# Reading an Interface Through Its Replacements: A Minibinder on a Glutathione Peroxidase

## The starting design and how it sits

The target is a glutathione peroxidase from an unclassified Candidatus Cardinium, and the chain shown may be one domain of it. Enzymes of this family reduce peroxides.

Target sequence: MHTNTAKDFSFTLLDGTLFKFSNQDVLVVNTASQCGFARQFNALQELHDRYHAQGFTVLGVSSQSFRKQEFDQPCEIAAAIKNKCNRVTFPITQLAAVRGKSIHPFYAWAATQVSLLGRPKWNFHKYLIGKDGRCITWFSSVTDPLAPNVIDAVEAALANQ

The binder is a helical minibinder of 63 residues.

Starting design: MTLEERSEELLERMKEADAAELRSLFDEWMDVIDSAGEYGAEERKDYREVLYQILDEVEEALQ

Here is the predicted structure of the unmutated complex.
């Protein structure tokens, strides 16, 4: 059985460089700095800090797909995120669509890996991608990044060689 | 339990629910959101948007 994995896709980061999925566990989160859930940036940074040295990365995917709650330009996005969380060290992408006709290829692929409920419903939807590029699970916009089920899933992924 | 914790619990139950259960869980989650007076109106709006998007996609899939 031959299928795509997350490793077939990439994102352009705010600084113009590419993010590619490697042999690390990644929590892919569609973000919007003007959303009420933007308070989650702090918890995402804490999650990143806690596990990054063990082979885990948060990837923030800037998106306007839900009510256009993100700025248009990379410099504006970076400034707005800094305003919400004064220290964000995980990678942040330039704008990408997470639904609709212009959907980014990663999100089109991820939608085939989950049930209807597992597709992005709002800003701060989360996909956990394993070291092998498979979609392990998802967490909704309402799930805090430091919730026990998120922590358990990240630790389980890290323990899996 | 916080609004976040209650919302997560309801979402987990929705993952295993049939169509009749989904309607009941949607109504329950909406009541939880509306009763969370310690949260501001803008915060509750984000939770409602999540629920409405779930409903829209479920209804579309039943077409």
């Amino acid at each position: 059985m031959h299928t795509n994995t997350a490793k077939d896709f990439s994102f352009t980061l705010l600084d113009g460089t590419l993010f590619k999925f490697s042999n690390q566990d990644v929590l892919v989160v569609n973000t919007a700095s003007q959303c009420g859930f933007a308070r989650q940036f702090n918890a995402l940074q804490e999650l990143h800090d806690r596990y990054h040295a063990q082979g885990f990365t948060v990837l923030g995917v800037s998106s306007q797909s839900f009510r256009k709650q993100e700025f248009d330009q990379p410099c504006e996005i970076a400034a707005a995120i800094k305003n919400k969380c004064n220290r964000v060290t995980f990678p942040i992408t330039q704008l990408a669509a997470v639904r609709g006709k212009s959907i980014h290829p990663f999100y089109a692929w991820a939608a085939t890996q989950v049930s209807l409920l597992g597709r992005p419903k709002w800003n701060f939807h989360k996909y956990l991608i394993g070291k092998d590029g498979r979609c392990i699970t998802w967490f909704s916009s309402v799930t805090d990044p430091l919730a026990p089920n998120v922590i358990d899933a990240v630790e389980a992924a890290l323990a899996n060689q | 339990m916080t609004l976040e914790e209650r919302s997560e619990e309801l979402l987990e139950r929705m993952k295993e629910a049939d169509a009749a259960e989904l309607r009941s869980l949607f109504d329950e989650w909406m009541d939880v959101i509306d009763s969370a007076g310690e949260y501001g109106a803008e915060e509750r709006k984000d939770y409602r948007e999540v629920l409405y998007q779930i409903l829209d996609e479920v209804e579309e899939a039943l077409q």

Structures and outcomes alike are computed: a model generates each interface and the binding effect is predicted from it, with nothing measured in a laboratory.

In the starting model, helices 1 and 3 of the binder do most of the work. From helix 1, Leu11 and Lys15 pack against the target's Trp138, Ser7 lies on its Val142, and Glu8 hydrogen-bonds to its Thr143 and Asn149. From helix 3, Asp46 hydrogen-bonds to the target's Trp122 and to the backbone of its Gly36, while Tyr47 and Val50 cover nonpolar surface. Further along, Gln53, Ile54, Glu57 and Val58 reach the target's Leu116, Leu117, Lys121 and Arg99. Acidic residues pair with basic ones: Glu4 and Glu43 with the target's Arg39, Glu49 with its Arg67, and Glu57 with its Lys121. Helix 2 contributes Trp29, which rests on the target's Val142.

Each round below makes two replacements in the baseline, the best design so far. Since they come together, neither can be given sole credit or blame.

## The far end of helix 3

Round 1. What happens with alanine in place of Glu57 and phenylalanine in place of Ala61, both late in helix 3?

Result: the pair is predicted to bind worse, and the baseline stays. In the baseline, Glu57 packs on the target's Leu116 and Lys121 and forms a salt bridge with that lysine, while Ala61 only grazes Leu116. Neither new side chain settles into a clear position in the model. Alanine has no charge to offer the target's lysine, which probably contributes.

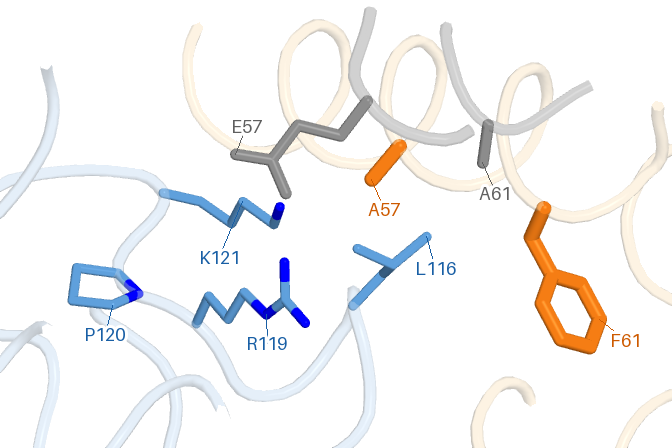
Alanine in place of Glu57 and phenylalanine in place of Ala61, with old side chains in gray, new ones in orange, and the target's Leu116, Arg119, Pro120 and Lys121 in blue. Dashes in these pictures mark polar contacts in a single prediction; only those that persist from model to model count as bonds in the text.

Round 2. Now methionine takes the place of Glu57, and on helix 1 tyrosine takes the place of Leu11. Does a longer nonpolar side chain suit position 57?

Result: this version is less likely to bind, by the model, so the baseline is unchanged. Leu11 had packed on the target's Trp138, and Glu57 had paired with its Lys121. The new side chains have no dependable placement. Methionine is about as long as glutamate but uncharged, so a missing salt bridge is again a plausible part of the cause.

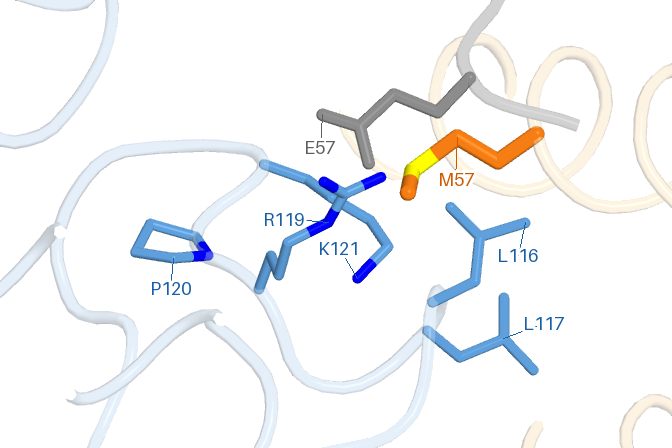
Methionine in place of Glu57, near the target's Leu116, Leu117, Arg119, Pro120 and Lys121.

## The middle of helix 3

Round 3. Consider aspartate in place of Glu49 and threonine in place of Val58. One keeps its charge on a shorter side chain; the other becomes more polar. Is either a fair exchange?

Result: the combination ranks worse and is not carried forward. Glu49 forms a salt bridge with the target's Arg67 and packs on its Trp122; Val58 packs on its Leu116. The model is unsure where both replacements go. Aspartate's shorter reach may weaken the pairing with Arg67, though the threonine could matter as much.

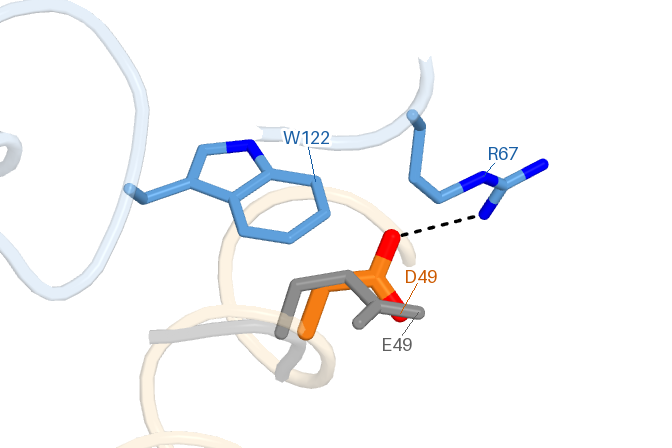
Aspartate in place of Glu49, beside the target's Arg67 and Trp122.

Round 4. Two aromatic residues come in: tyrosine in place of Asp46 and phenylalanine in place of Ile54. Can helix 3 take the added bulk?

Result: the pair is predicted to be highly damaging, and the baseline holds. Asp46 hydrogen-bonds to the target's Trp122 and Gly36 backbone and packs on its Phe37, while Ile54 packs on its Leu117 and Lys121. No reliable new contacts can be read from the model. A likely reason is size, since both newcomers are larger than the residues they replace.

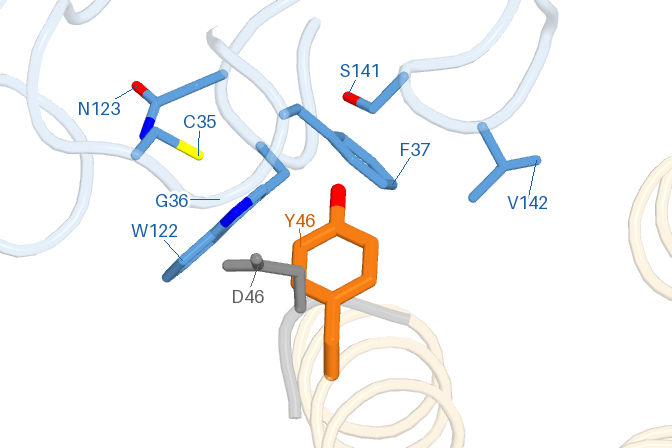
Tyrosine in place of Asp46, with the target's Cys35, Gly36, Phe37, Trp122, Asn123, Ser141 and Val142.

## The charged positions facing Arg39 and Lys121

Round 5. Next come leucine in place of Met14 on helix 1 and tryptophan in place of Glu43 at the start of the helix 3 contacts. Can an aromatic ring stand in for an acid here?

Result: the double change is predicted to weaken binding, so it is dropped. Met14 makes only slight contact with the target's Leu117, whereas Glu43 forms a salt bridge with its Arg39. Neither replacement is placed with confidence. Tryptophan brings bulk without a negative charge, which may suit this spot poorly.

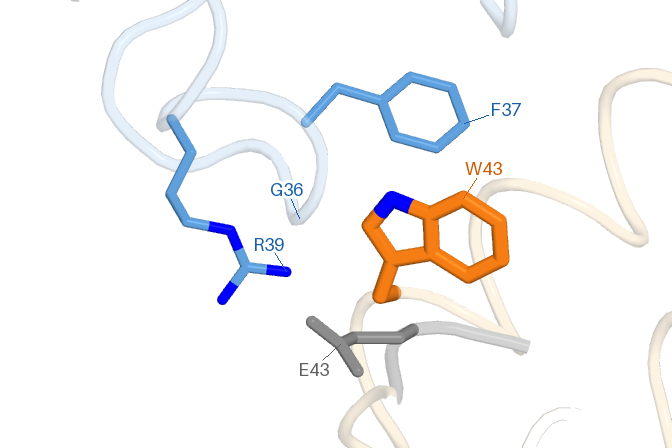
Tryptophan in place of Glu43, near the target's Gly36, Phe37 and Arg39.

Round 6. What of proline in place of Glu4, near the start of helix 1, together with aspartate in place of Glu57?

Result: the pair is predicted to be advantageous and becomes the new baseline. Glu4 gives up its salt bridge with the target's Arg39, and Pro4 only brushes its Val142. Asp57 still packs on the target's Leu116 and keeps the salt bridge with its Lys121. The retained negative charge probably helps position 57 accept the change; the contacts do not show why the whole improves.

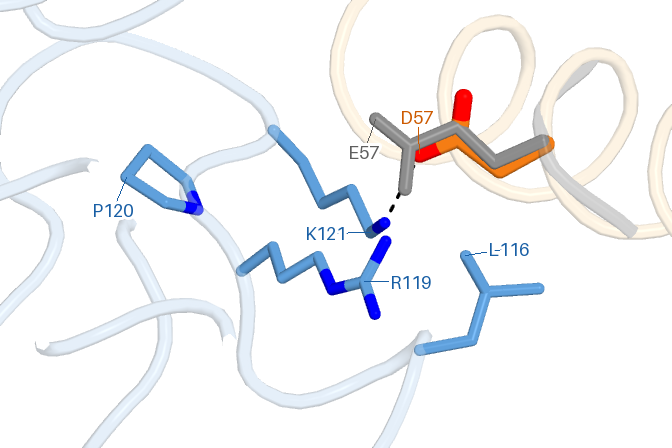
Aspartate in place of Glu57, with the target's Leu116, Arg119, Pro120 and Lys121.

## Position 46 and the loop around Phe37

Round 7. Starting from the design with Pro4 and Asp57, try isoleucine in place of Pro4 and valine in place of Asp46. Would a nonpolar side chain do better at 46?

Result: this ranks far worse, and the baseline is kept. Pro4 has little contact to lose. Asp46, though, hydrogen-bonds to the target's Trp122 and Gly36 backbone and packs on its Phe37. The variant's own side chains are not confidently placed. Valine's side chain cannot hydrogen-bond, a probable factor in the drop.

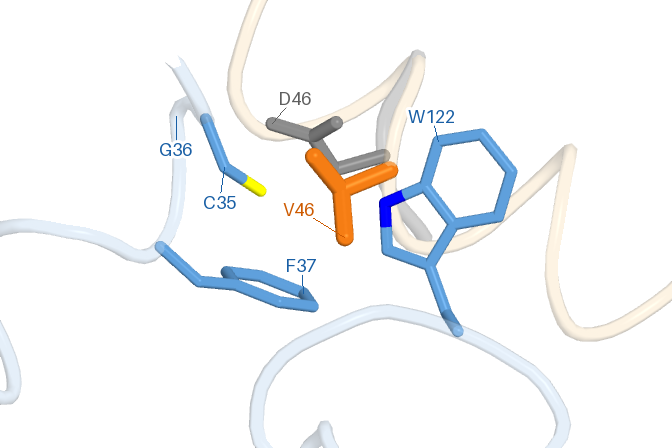
Valine in place of Asp46, laid onto the earlier design's pose, with the target's Cys35, Gly36, Phe37 and Trp122.

Round 8. Here glutamine replaces Glu8 on helix 1 and arginine replaces Asp46 on helix 3. Both remove a negative charge, and one adds a positive one. How much does charge matter?

Result: binding is predicted to be much worse, and neither replacement is kept. Glu8 hydrogen-bonds to the target's Thr143 and Asn149, and Asp46 to its Gly36 backbone and Trp122. What replaces those contacts is uncertain. The reversed charge and larger size at 46 offer one possible reason.

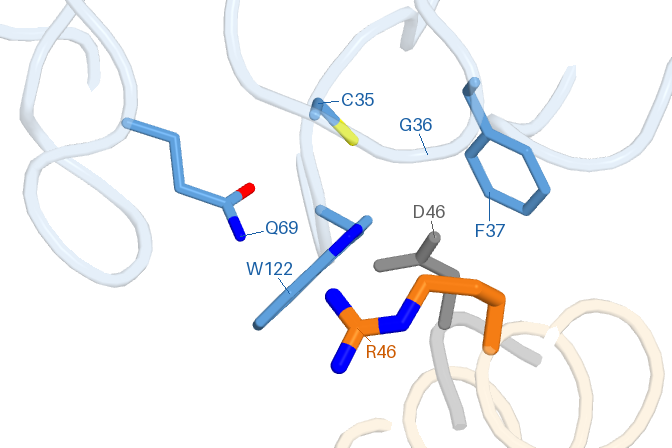
Arginine in place of Asp46, near the target's Cys35, Gly36, Phe37, Gln69 and Trp122.

Round 9. Tryptophan now takes the place of Asp46, with phenylalanine in place of Ile54. Could two large aromatic residues make up in packing what they give up in polarity?

Result: the model ranks the pair worse, so the baseline stands. This time the poses are readable. Trp46 packs on the target's Gly36 and Phe37 but has neither of the aspartate's hydrogen bonds. Phe54 keeps the target's Leu117 and Lys121 and adds its Trp138 and Ser140. Elsewhere, Glu8 and Glu12 gain contacts with the target's Asn149, and Leu11 moves from its Trp138 to its Ser140. Ser7 loses the target's Val142, and Gln53 its hydrogen bond to Arg99. The extra packing apparently does not repay the lost polar contacts.

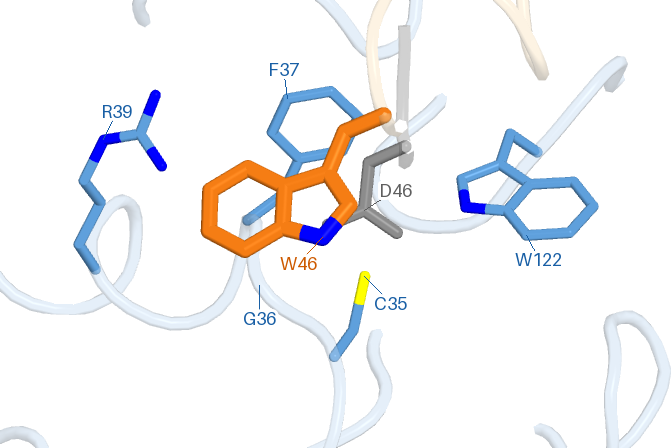
Tryptophan in place of Asp46, with the target's Cys35, Gly36, Phe37, Arg39 and Trp122.

## Helix 1 against Trp138 and Thr143

Round 10. On helix 1, arginine goes in place of Glu8 and histidine in place of Leu11. Does this face accept more polar or basic side chains?

Result: the pair is predicted to be strongly damaging, and the baseline remains. Glu8 had hydrogen-bonded to the target's Thr143 and Asn149, and Leu11 had packed on its Trp138. The model offers no trustworthy position for either newcomer. Histidine is more polar than leucine, so it may be a weaker partner for the tryptophan.

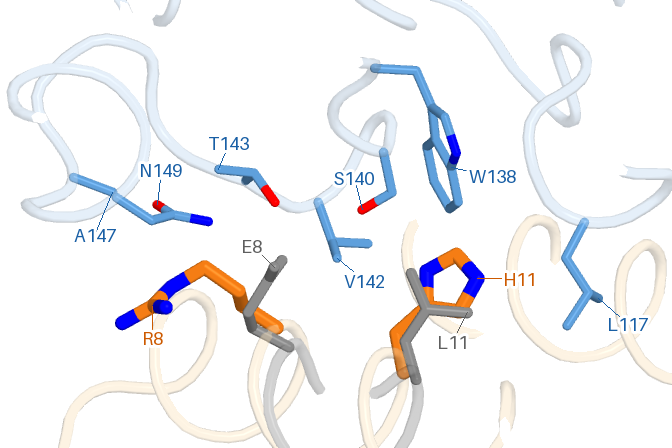
Arginine in place of Glu8 and histidine in place of Leu11, with the target's Leu117, Trp138, Ser140, Val142, Thr143, Ala147 and Asn149.

Round 11. Suppose tyrosine replaces Leu11 while arginine replaces Lys15, which keeps the positive charge. Is this a gentler change?

Result: it is still less likely to bind, by the model, and is set aside. Tyr11 keeps the target's Trp138 and adds packing on its Ser140 and a hydrogen bond to the backbone of its Leu117. Arg15 keeps the lysine's packing on Leu117 and Trp138, and Val50 gains the target's Phe37. Against that, Glu8 loses its hydrogen bond to the target's Thr143, Gln53 loses Arg99, and Ile54 loses Leu117. The larger tyrosine may disturb its neighbors.

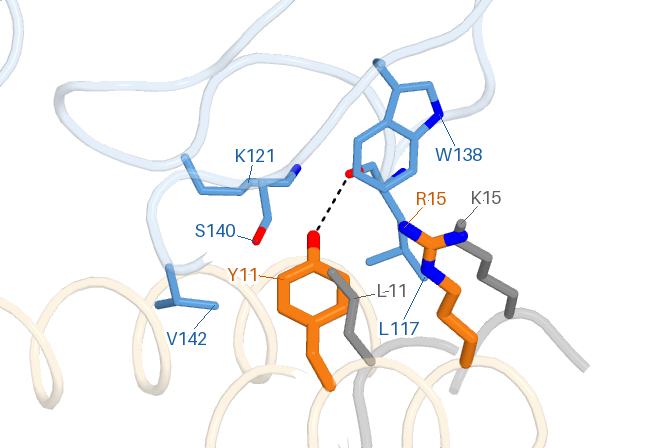
Tyrosine in place of Leu11 and arginine in place of Lys15, near the target's Leu117, Lys121, Trp138, Ser140 and Val142.

## Tyr47, Asp57 and the Thr143 contact

Round 12. Leucine enters helix 3 twice, in place of Tyr47 and of Asp57. Does more nonpolar character help?

Result: the double replacement is predicted to bind far worse, leaving the baseline as it was. Tyr47 packs on the target's Phe37 and Val142, while Asp57 packs on its Leu116 and pairs with its Lys121. The leucines' positions are unresolved. Leucine lacks both the aromatic ring of one and the charge of the other, and either loss could contribute.

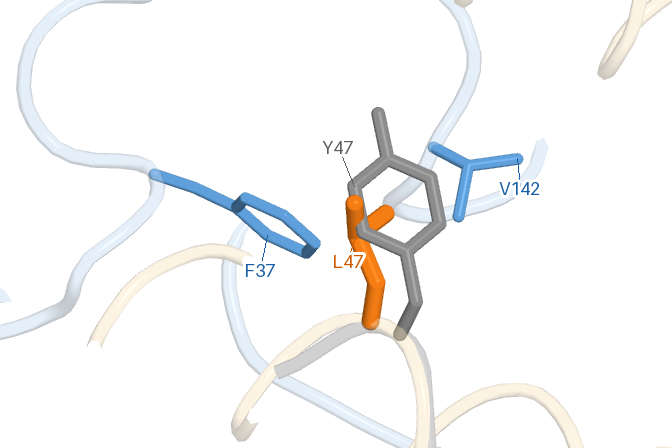
Leucine in place of Tyr47, with the target's Phe37 and Val142.

Round 13. What if aspartate replaces Glu8, and methionine replaces Leu55 on helix 3?

Result: the pair is predicted to strengthen binding and joins the baseline. Asp8 retains the hydrogen bond to the target's Thr143 and packs on that residue, but no longer reaches its Asn149. Position 55 has no steady target contact before or after. Perhaps the shorter acid suits Thr143 better, though a contribution from Met55 cannot be ruled out.

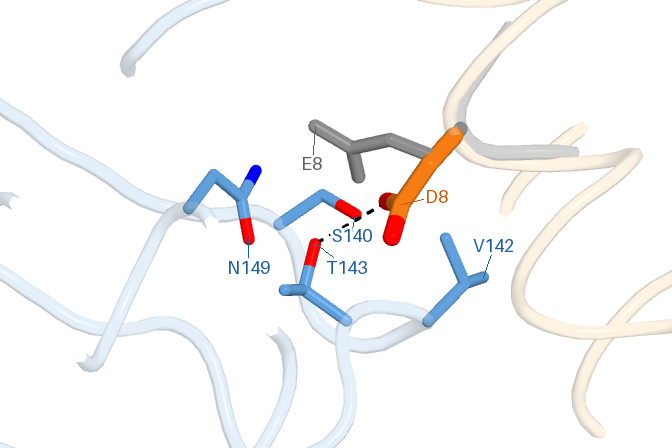
Aspartate in place of Glu8, near the target's Ser140, Val142, Thr143 and Asn149.

## The center of helix 3

Round 14. With Asp8 and Met55 now in place, consider serine in place of Lys15 and proline in place of Val50. How much do these two positions carry?

Result: the model ranks this far worse, and the baseline is retained. Ser15 loses the lysine's packing on the target's Trp138 and has only a faint touch on its Leu117. Pro50 keeps the target's Trp122 but not its Val142, and the binder's Trp29 leaves Val142 as well. Serine is much shorter than lysine, a simple explanation for part of the lost packing.

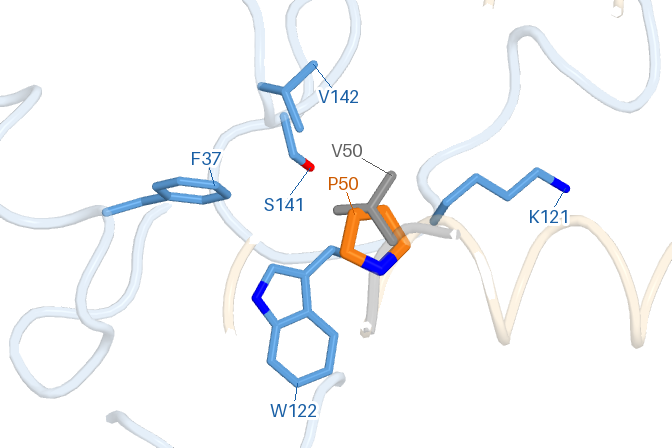
Proline in place of Val50, with the target's Phe37, Lys121, Trp122, Ser141 and Val142.

Round 15. Phenylalanine in place of Tyr47 keeps the ring and removes the hydroxyl; isoleucine in place of Val58 adds a little bulk. Are such small changes tolerated?

Result: the pair is predicted to bind worse and goes no further. Phe47 packs on the target's Phe37 and Val142 just as the tyrosine does, and Ile58 makes the same marginal contact with its Leu116. Lys15 gains the target's Leu117 as Leu11 loses it, and Trp29 loses Val142. The contacts at the two edited positions do not explain the drop.

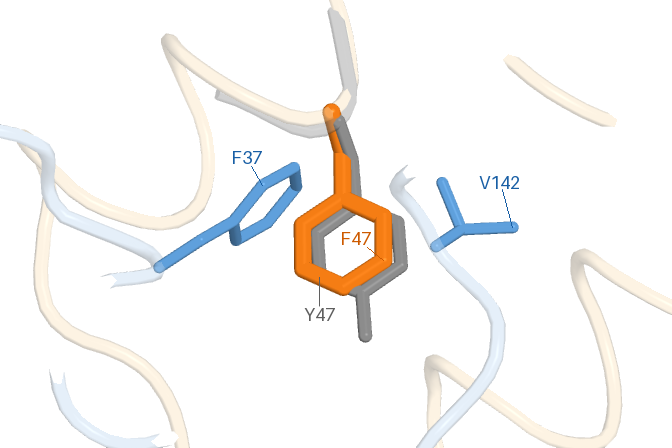
Phenylalanine in place of Tyr47, beside the target's Phe37 and Val142.

Round 16. Finally for this stretch, glycine replaces Glu43 and asparagine replaces Gln53. Can helix 3 do with less side chain?

Result: this version is predicted to bind better and becomes the baseline. Gly43 has no steady target contact, so the salt bridge with the target's Arg39 is gone. Asn53 exchanges a hydrogen bond to the target's Arg99 for one to the backbone of its Lys121, on which it still packs. Glu49 adds packing on the target's Arg67, while Asp46 loses its hydrogen bond to the Gly36 backbone. The shorter asparagine may suit the Lys121 backbone, but its effect is not separated from glycine's.

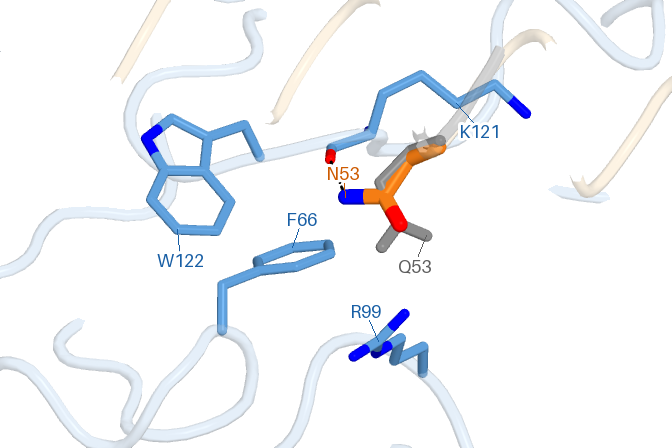
Asparagine in place of Gln53, near the target's Phe66, Arg99, Lys121 and Trp122.

## The final design

The baseline after this last round is the best design of the run, predicted to bind far better than the starting one. It carries Pro4, Asp8, Gly43, Asn53, Met55 and Asp57.

Final design: MTLPERSDELLERMKEADAAELRSLFDEWMDVIDSAGEYGAEGRKDYREVLYNIMDDVEEALQ

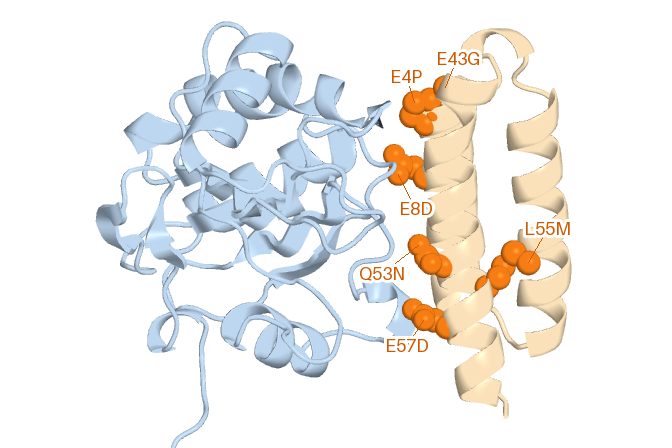
The whole final complex, with the target in pale blue, the binder in pale orange, and the side chains that differ from the start as orange spheres.

## What this target wants from a binder

The predictions favor small acids at three binder positions. Asp46 serves the target's Trp122 and Phe37; tyrosine, valine, arginine and tryptophan there all rank worse, each alongside another change. Asp57 pairs with the target's Lys121, and the uncharged replacements tried there all fall in losing pairs. Asp8 holds the target's Thr143, where glutamine and arginine appear only in much weaker designs.

Between these polar points, the predictions favor keeping nonpolar and aromatic packing: Leu11 on the target's Trp138, Tyr47 on its Phe37 and Val142, Val50 on its Trp122 and Val142, and Ile54 on its Leu117 and Lys121. Lys15 also belongs here, packing on Trp138. Glu49 is best left as the partner of the target's Arg67, and Asn53 suits the Lys121 backbone.

Salt bridges to the target's Arg39 seem dispensable: both disappear in rounds that rank better, although tryptophan at position 43 falls in a losing pair. What to avoid, then, is added bulk at 46, lost charge at 57 or 8, and the assumption that more contacts mean better predicted binding. Because every round pairs two replacements, these lessons are patterns across rounds, and testing each replacement alone would sharpen them.